# Antibody mutations at the surface of a bacterial acylphosphatase

Target, bacterial acylphosphatase: MCTDFVRFRVIVTGLVQGVGFRYFVQERAVSLGVTGWVRNLRDGRVEAEIEGDSDLVNMLIDAMREGPTFSHVESVQAFPLSGGRHHSDFRIAPNGQ

Starting antibody Fv, with heavy (HC) and light (LC) chains each numbered sequentially: VH: QVQLVQSGAEVKKPGSSVKVSCKASGGSLSKFHVSWVRQAPGQGLEWMGWILAEEDVTNYAQKFQGRVIITADESSNTAYMELNSLKSEDTAVYYCAKLYVDYRGGSYYYDEDYEDIWGQGTMVTVSS VL: DIVLTQTPLSLPVSLGDQASISCRSSQSLLDSKGKTWLHWYLQKPGQSPKLLIYKVSNRYSGVPDRFSGSGSGTDFTLKISRVEAEDLGVYFCSQVAVGMRPTFGAGTKLELK

All structures and outcomes here are computed, so stronger or weaker binding always means a prediction, never a measurement.

## The CDR1 loops and the Phe70 patch

Trial 1. The starting design is the first template. What follows from HC p.Leu29Ile and LC p.Lys35Asn, at two CDR1 positions with no steady hold on the target?

Prediction: Binding is essentially unchanged, and the template stays. Neither new residue makes a lasting contact, which probably explains why even removing a charge matters little.

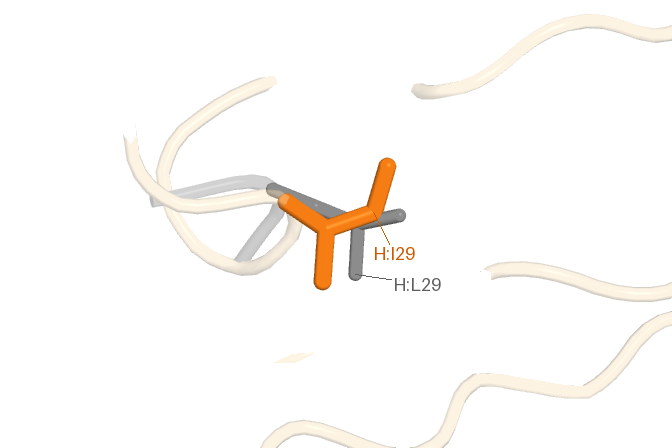
HC p.Leu29Ile, with the old binder overlaid on the new pose, has no target residue near enough to draw; close-ups show old side chains gray, new ones orange and target residues blue. Each close-up shows one of several predicted models, with close polar atoms joined by dashes; the text counts only contacts that most of the models share.

Trial 2. HC Tyr103 in CDR-H3 rests on target Val19 and Gly20, and LC Met100 in CDR-L3 on target Phe70. How do HC p.Tyr103Phe and LC p.Met100Leu fare?

Prediction: They leave predicted binding about level and are not kept. HC Phe103 moves onto target Phe70, LC Leu100 covers both Val19 and Phe70, and HC Val101 loses Phe70. The hydrophobic contacts seem to be redistributed without net gain.

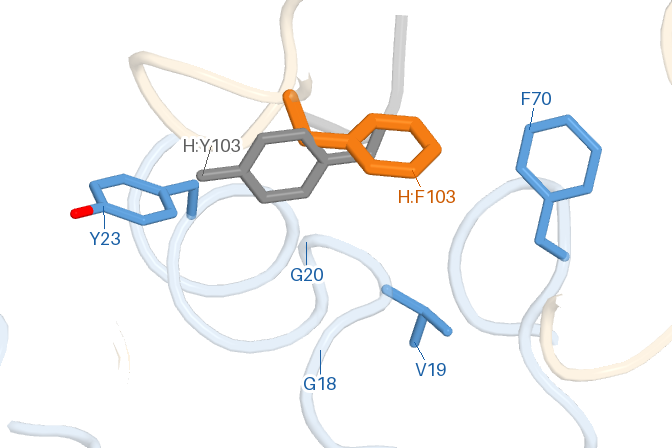
HC p.Tyr103Phe with target Gly18, Val19, Gly20, Tyr23 and Phe70.

Trial 3. HC Asp102 only grazes target Phe70, while LC Met100 packs against it. What if HC p.Asp102Glu accompanies LC p.Met100Leu?

Prediction: Predicted binding is stronger, and this becomes the template. Branched LC Leu100 again reaches target Val19 and Phe70, plausibly a good fit for this nonpolar patch. HC Glu102 still only grazes Phe70. Since the same leucine brought no net gain in trial 2, it cannot take sole credit.

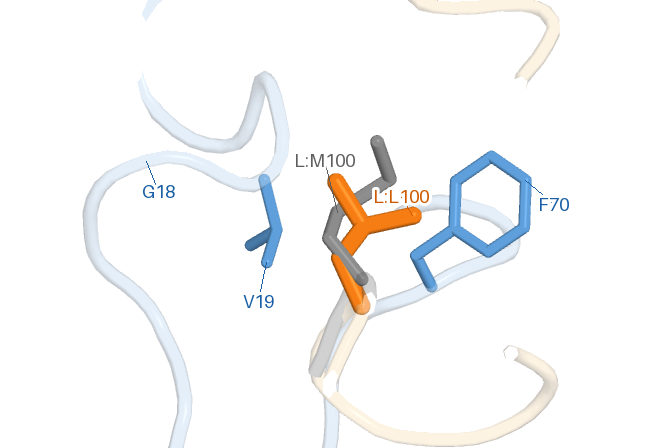
LC p.Met100Leu with target Gly18, Val19 and Phe70.

## CDR-H2 and the aromatic contacts

Trial 4. HC Val57 in CDR-H2 leans on target Gln17, and the framework residue LC Trp37 on target Phe70. What is the effect of HC p.Val57Ser with LC p.Trp37Ile?

Prediction: Binding is predicted to be far weaker, so the template stands. The variant has no reliable pose from which to read contacts. Both mutations remove nonpolar surface, and losing the broad indole beside target Phe70 may be costly, but their effects cannot be separated.

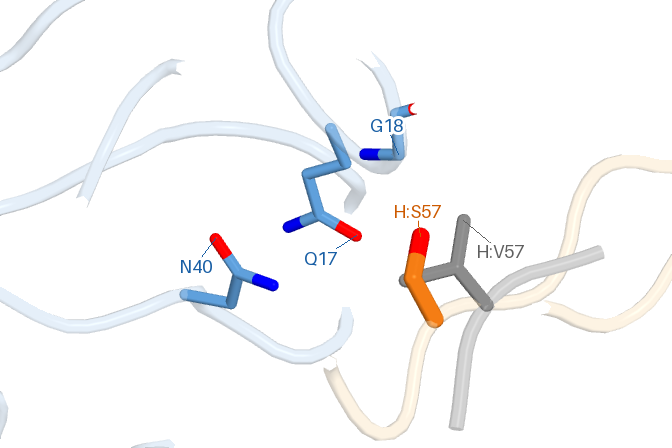
HC p.Val57Ser with target Gln17, Gly18 and Asn40.

Trial 5. In the template, HC Tyr103 lies along target Gly18, Val19 and Gly20, and HC Tyr108 against target Tyr23. What comes of HC p.Tyr103Trp and HC p.Tyr108Phe?

Prediction: There is little change in predicted binding, and neither is retained. HC Trp103 just brushes the two target glycines, while HC Phe108 shifts to target Val19 and Phe70. One ring apparently makes up for the other's retreat.

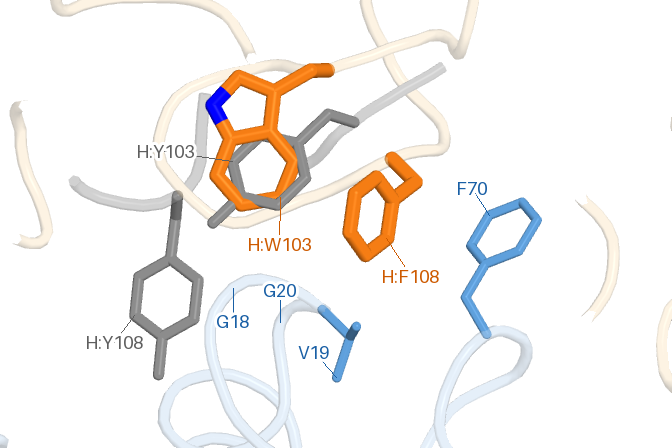
HC p.Tyr108Phe and p.Tyr103Trp with target Gly18, Val19, Gly20 and Phe70, the old binder overlaid on the new pose.

## CDR-L3 and the tip of CDR-H3

Trial 6. LC Ala97 skims target Thr69 and Phe70, and LC Leu100 packs against target Val19 and Phe70. How does the design respond to LC p.Ala97Phe and LC p.Leu100Ser?

Prediction: Predicted binding becomes much weaker, and the pair is dropped. LC Ser100 makes no stable contact, and LC Phe97 touches little more than alanine does. A small polar residue probably leaves the nonpolar patch uncovered, with no compensation from the added ring.

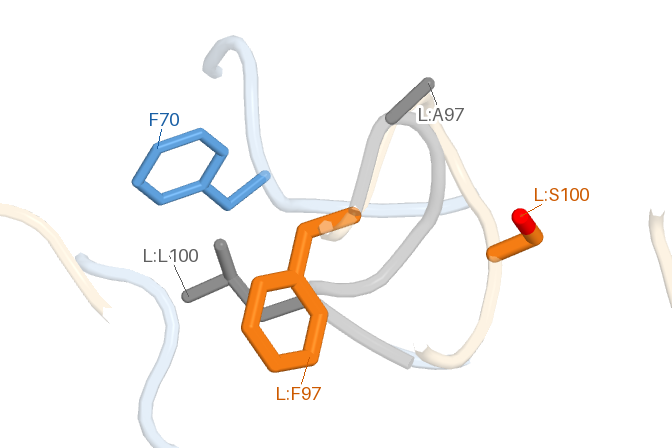
LC p.Leu100Ser and p.Ala97Phe with target Phe70, the old binder overlaid on the new pose.

Trial 7. HC Val57 contacts target Gln17, while HC Gly106 in CDR-H3 hardly reaches target Tyr23. What do HC p.Val57Leu and HC p.Gly106Leu do?

Prediction: The template is kept, since this variant's predicted binding is far weaker. Yet HC Leu57 still meets target Gln17, HC Leu106 packs against target Tyr23 and Ile92, and LC Trp37 gains target Thr69. These contacts do not explain the loss. The loop may need a backbone conformation that glycine adopts more easily.

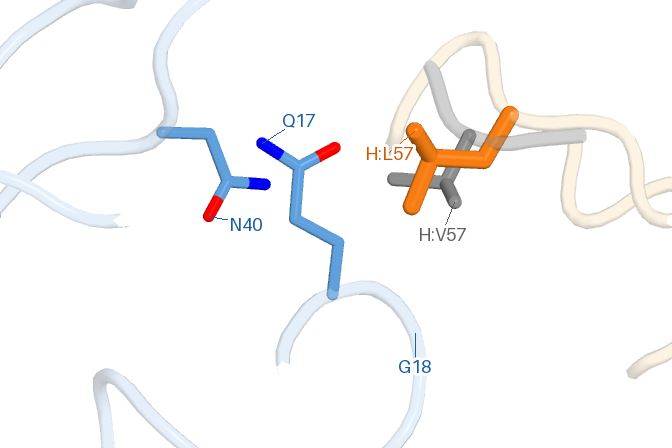
HC p.Val57Leu with target Gln17, Gly18 and Asn40.

Trial 8. HC Glu55 in CDR-H2 forms a salt bridge with target Arg22, and HC Gly106 brushes target Tyr23. What happens with HC p.Glu55Met and HC p.Gly106Ile?

Prediction: Much weaker binding is expected, with no dependable pose, and both mutations are discarded. Methionine cannot pair with arginine's charge, and β-branched isoleucine restricts the backbone. Either could be responsible.

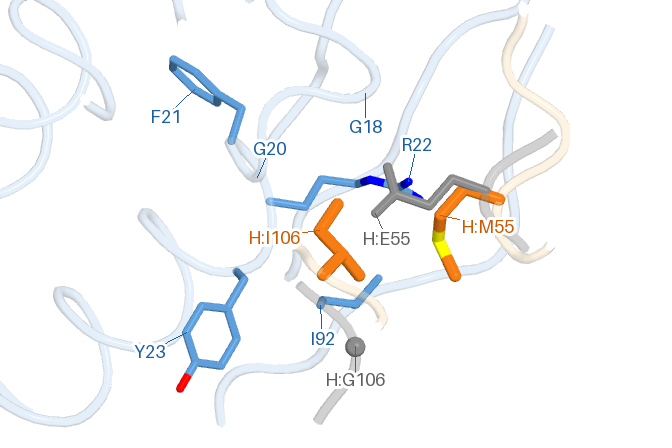
HC p.Glu55Met and p.Gly106Ile with target Gly18, Gly20, Phe21, Arg22, Tyr23 and Ile92.

Trial 9. LC Gly99 makes a backbone-to-backbone hydrogen bond with target Phe70, and HC Gly106 has only its faint contact with target Tyr23. Where do HC p.Gly106Tyr and LC p.Gly99Tyr lead?

Prediction: Predicted binding is weaker, leaving the template in place. LC Tyr99 packs against target Leu15 and His72 but lacks the backbone bond, and HC Tyr106 still only skims target Tyr23. Added bulk may prevent the close approach that backbone pairing requires.

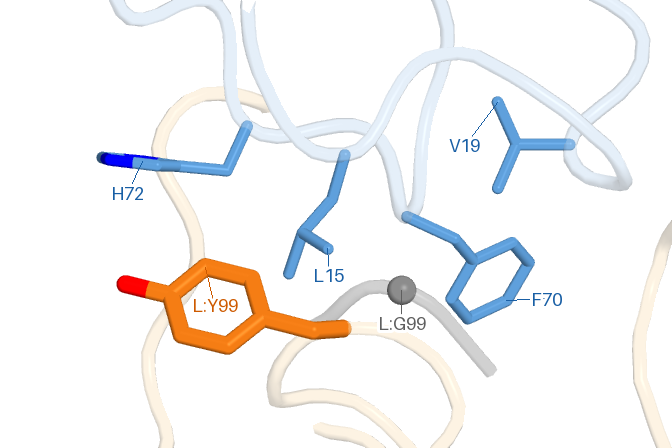
LC p.Gly99Tyr with target Leu15, Val19, Phe70 and His72.

Trial 10. HC Gly105 lightly touches target Tyr23, as LC Ala97 does target Thr69 and Phe70. What results from HC p.Gly105Phe and LC p.Ala97Ser?

Prediction: The pair gives stronger predicted binding and forms the new template. HC Phe105 settles against target Gly20 and Tyr23, while LC Ser97 only grazes target Phe70. A ring can lie close to a glycine and pack with a tyrosine, making it the likelier contributor, though it is not tested alone.

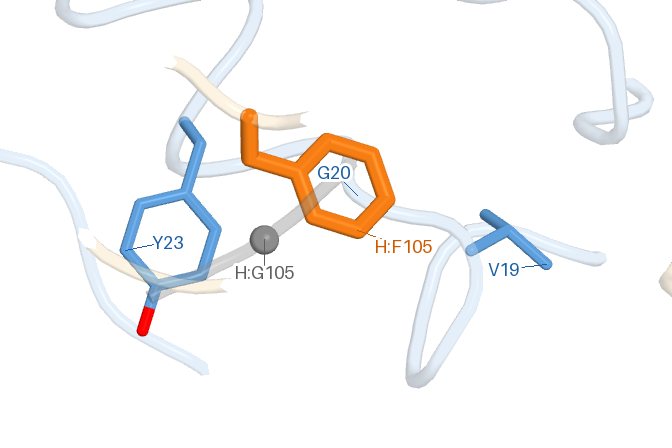
HC p.Gly105Phe with target Val19, Gly20 and Tyr23.

Trial 11. HC Tyr103 now only brushes target Phe70, and HC Leu29 still has no steady contact. How do HC p.Leu29Ile and HC p.Tyr103Phe behave in this setting?

Prediction: Binding comes out about the same, and the template holds. HC Ile29 stays out of contact, HC Phe103 packs against target Val19, Gly20 and Phe70, and HC Glu55 gains a hydrogen bond to the target Gly18 backbone. The additions bring no evident benefit, and position 103 appears tolerant of different aromatic rings.

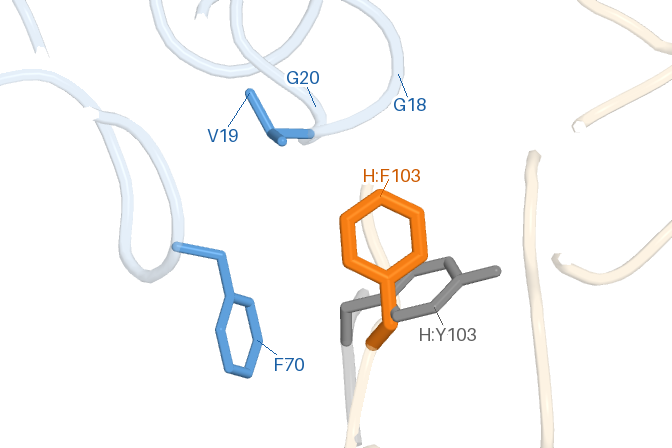
HC p.Tyr103Phe with target Gly18, Val19, Gly20 and Phe70.

Trial 12. HC Glu55 pairs with target Arg22, and LC Leu100 covers target Val19 and Phe70. What is the outcome of HC p.Glu55Tyr with LC p.Leu100Phe?

Prediction: No trustworthy pose emerges, and with predicted binding far weaker, neither is kept. As in trial 8, the charge facing target Arg22 is gone. LC Phe100 might also crowd its site, so the cause remains uncertain.

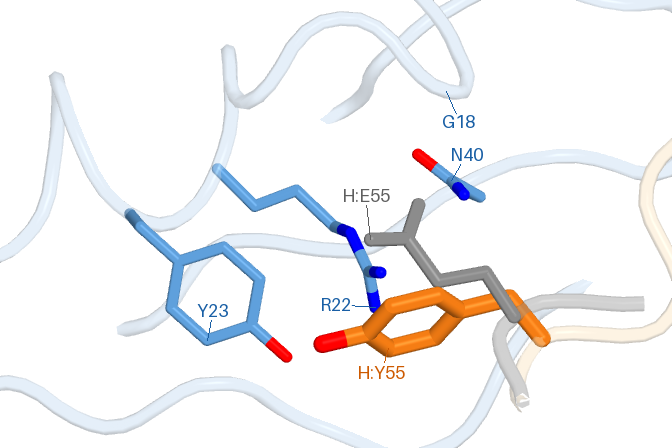
HC p.Glu55Tyr with target Gly18, Arg22, Tyr23 and Asn40, the variant overlaid on the earlier pose.

Trial 13. HC Phe105 rests on target Gly20 and Tyr23, and LC Leu100 on target Val19 and Phe70. What follows HC p.Phe105Gly and LC p.Leu100Gly?

Prediction: Binding is much weaker in the model, and the template is retained. HC Gly105 only skims target Tyr23, and LC Gly100 target Leu15 and Phe70. The pose shifts: HC Val57 gains target Gly18, but LC Val98 loses target His72, LC Arg101 loses target Leu15, and LC Gly99 loses its backbone bond. The two hydrophobic side chains may therefore help hold neighboring contacts in register.

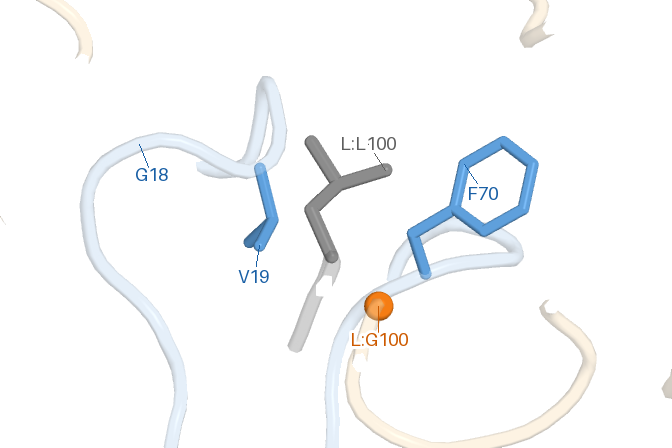
LC p.Leu100Gly with target Gly18, Val19 and Phe70.

## Charged and polar positions around the interface

Trial 14. LC Lys33 in CDR-L1 sits near the like-charged target Arg28, while LC Pro102 has no stable contact. What do LC p.Lys33Tyr and LC p.Pro102Thr bring?

Prediction: Stronger binding is predicted, and both enter the template. LC Tyr33 packs against target Glu66, Pro68 and Thr69 and hydrogen-bonds to Glu66 and the Gly67 backbone. LC Thr102 makes no steady contact. Elsewhere, HC Glu54 gains a hydrogen bond to target Tyr23, and HC Glu55 gains bonds to target Gly18 and Asn40, while LC Leu100 loses target Val19 and LC Arg101 loses target Leu15. Trading repulsion for packing and hydrogen bonds is the likely benefit, although the threonine may contribute through loop shape.

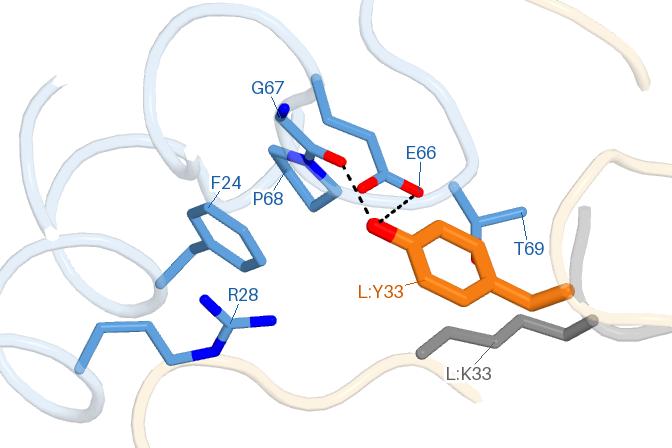
LC p.Lys33Tyr with target Phe24, Arg28, Glu66, Gly67, Pro68 and Thr69.

Trial 15. Neither HC Ser107 nor HC Tyr109 in CDR-H3 steadily touches the target. What is expected from HC p.Ser107Gly and HC p.Tyr109Asp?

Prediction: This variant becomes the template, with stronger predicted binding. Neither new residue makes a lasting contact, HC Val101 loses target Phe70, and HC Tyr108 leaves target Tyr23. The contacts do not account for the gain; a change in the loop's preferred shape is one possibility.

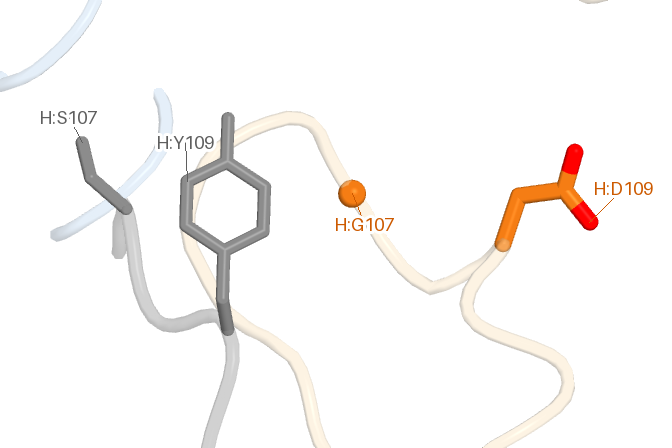
HC p.Tyr109Asp and p.Ser107Gly, with the old binder overlaid on the new pose and no target residue near enough to draw.

Trial 16. HC Glu55 packs and forms a salt bridge with target Arg22, and hydrogen-bonds to target Asn40 and the Gly18 backbone. LC Trp37 covers target Thr69 and Phe70. How do HC p.Glu55Asp and LC p.Trp37Glu compare?

Prediction: Predicted binding is weaker, so the template remains. HC Asp55 keeps only the salt bridge, and LC Glu37 only target Phe70. LC Tyr33 loses packing with target Glu66 and Pro68, and LC Val96 with Phe70, although HC Val101 and HC Tyr103 gain Phe70 and HC Phe105 gains target Gly20. Aspartate seems too short for the full hydrogen-bond network, and glutamate is probably a poor substitute for a ring beside Phe70.

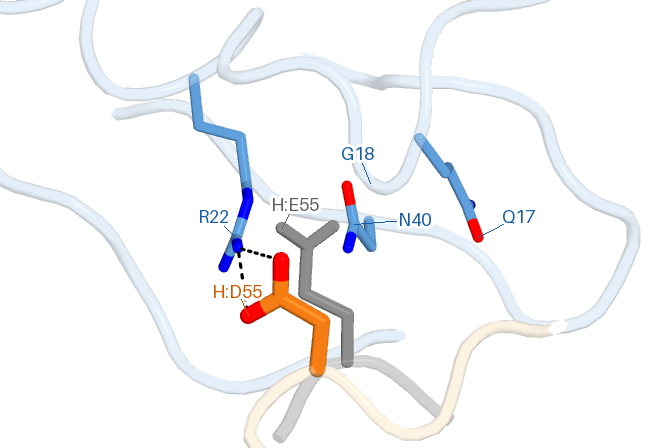
HC p.Glu55Asp with target Gln17, Gly18, Arg22 and Asn40.

## The whole interface

The best design comes from trial 15 and also carries the mutations of trials 3, 10 and 14. Its modelled pose is confident, and its predicted binding is far stronger than that of the starting design.

Final sequence: VH: QVQLVQSGAEVKKPGSSVKVSCKASGGSLSKFHVSWVRQAPGQGLEWMGWILAEEDVTNYAQKFQGRVIITADESSNTAYMELNSLKSEDTAVYYCAKLYVEYRFGGYDYDEDYEDIWGQGTMVTVSS VL: DIVLTQTPLSLPVSLGDQASISCRSSQSLLDSYGKTWLHWYLQKPGQSPKLLIYKVSNRYSGVPDRFSGSGSGTDFTLKISRVEAEDLGVYFCSQVSVGLRTTFGAGTKLELK

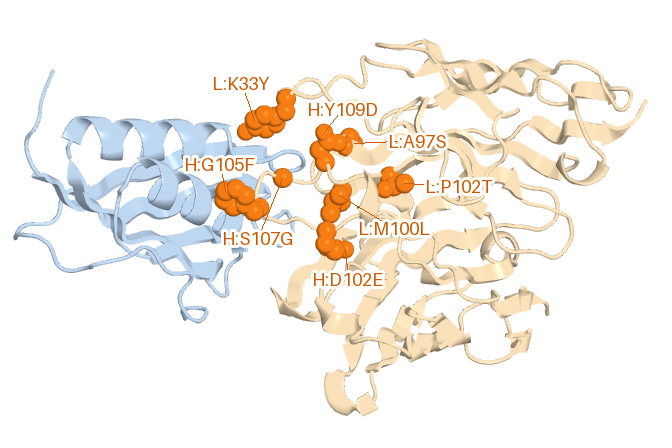
The final complex, with the target pale blue, the binder pale orange and side chains that differ from the start as orange spheres.

The predictions favor a hydrophobic surround for target Phe70, supplied by LC Trp37, Val96 and Leu100 and HC Tyr108. LC Gly99 pairs with the Phe70 backbone, and LC Val98 covers target Leu15 and His72. Beside them, the target's Glu66 to Thr69 stretch suits a hydrogen-bonding aromatic, LC Tyr33.

Target Arg22 favors an acid long enough to reach Asn40 and the Gly18 backbone too, as HC Glu55 does. HC His33 also bonds to that backbone, HC Trp50 and Leu52 pack against Gly18, and HC Val57 meets target Gln17.

The target helix bearing Tyr23, Phe24 and Glu27 suits aromatics on a glycine-containing loop. In the final model, HC Tyr103 packs against all three, HC Phe105 rests on Glu27, and both HC Tyr103 and the HC Gly106 backbone hydrogen-bond to Glu27.

With the caution that every mutation is tested in a pair, the predictions argue against a positive charge near target Arg28, tiny or polar residues at LC 100, bulk at HC 106 or LC 99, and replacing HC Glu55, HC Val57 or LC Trp37.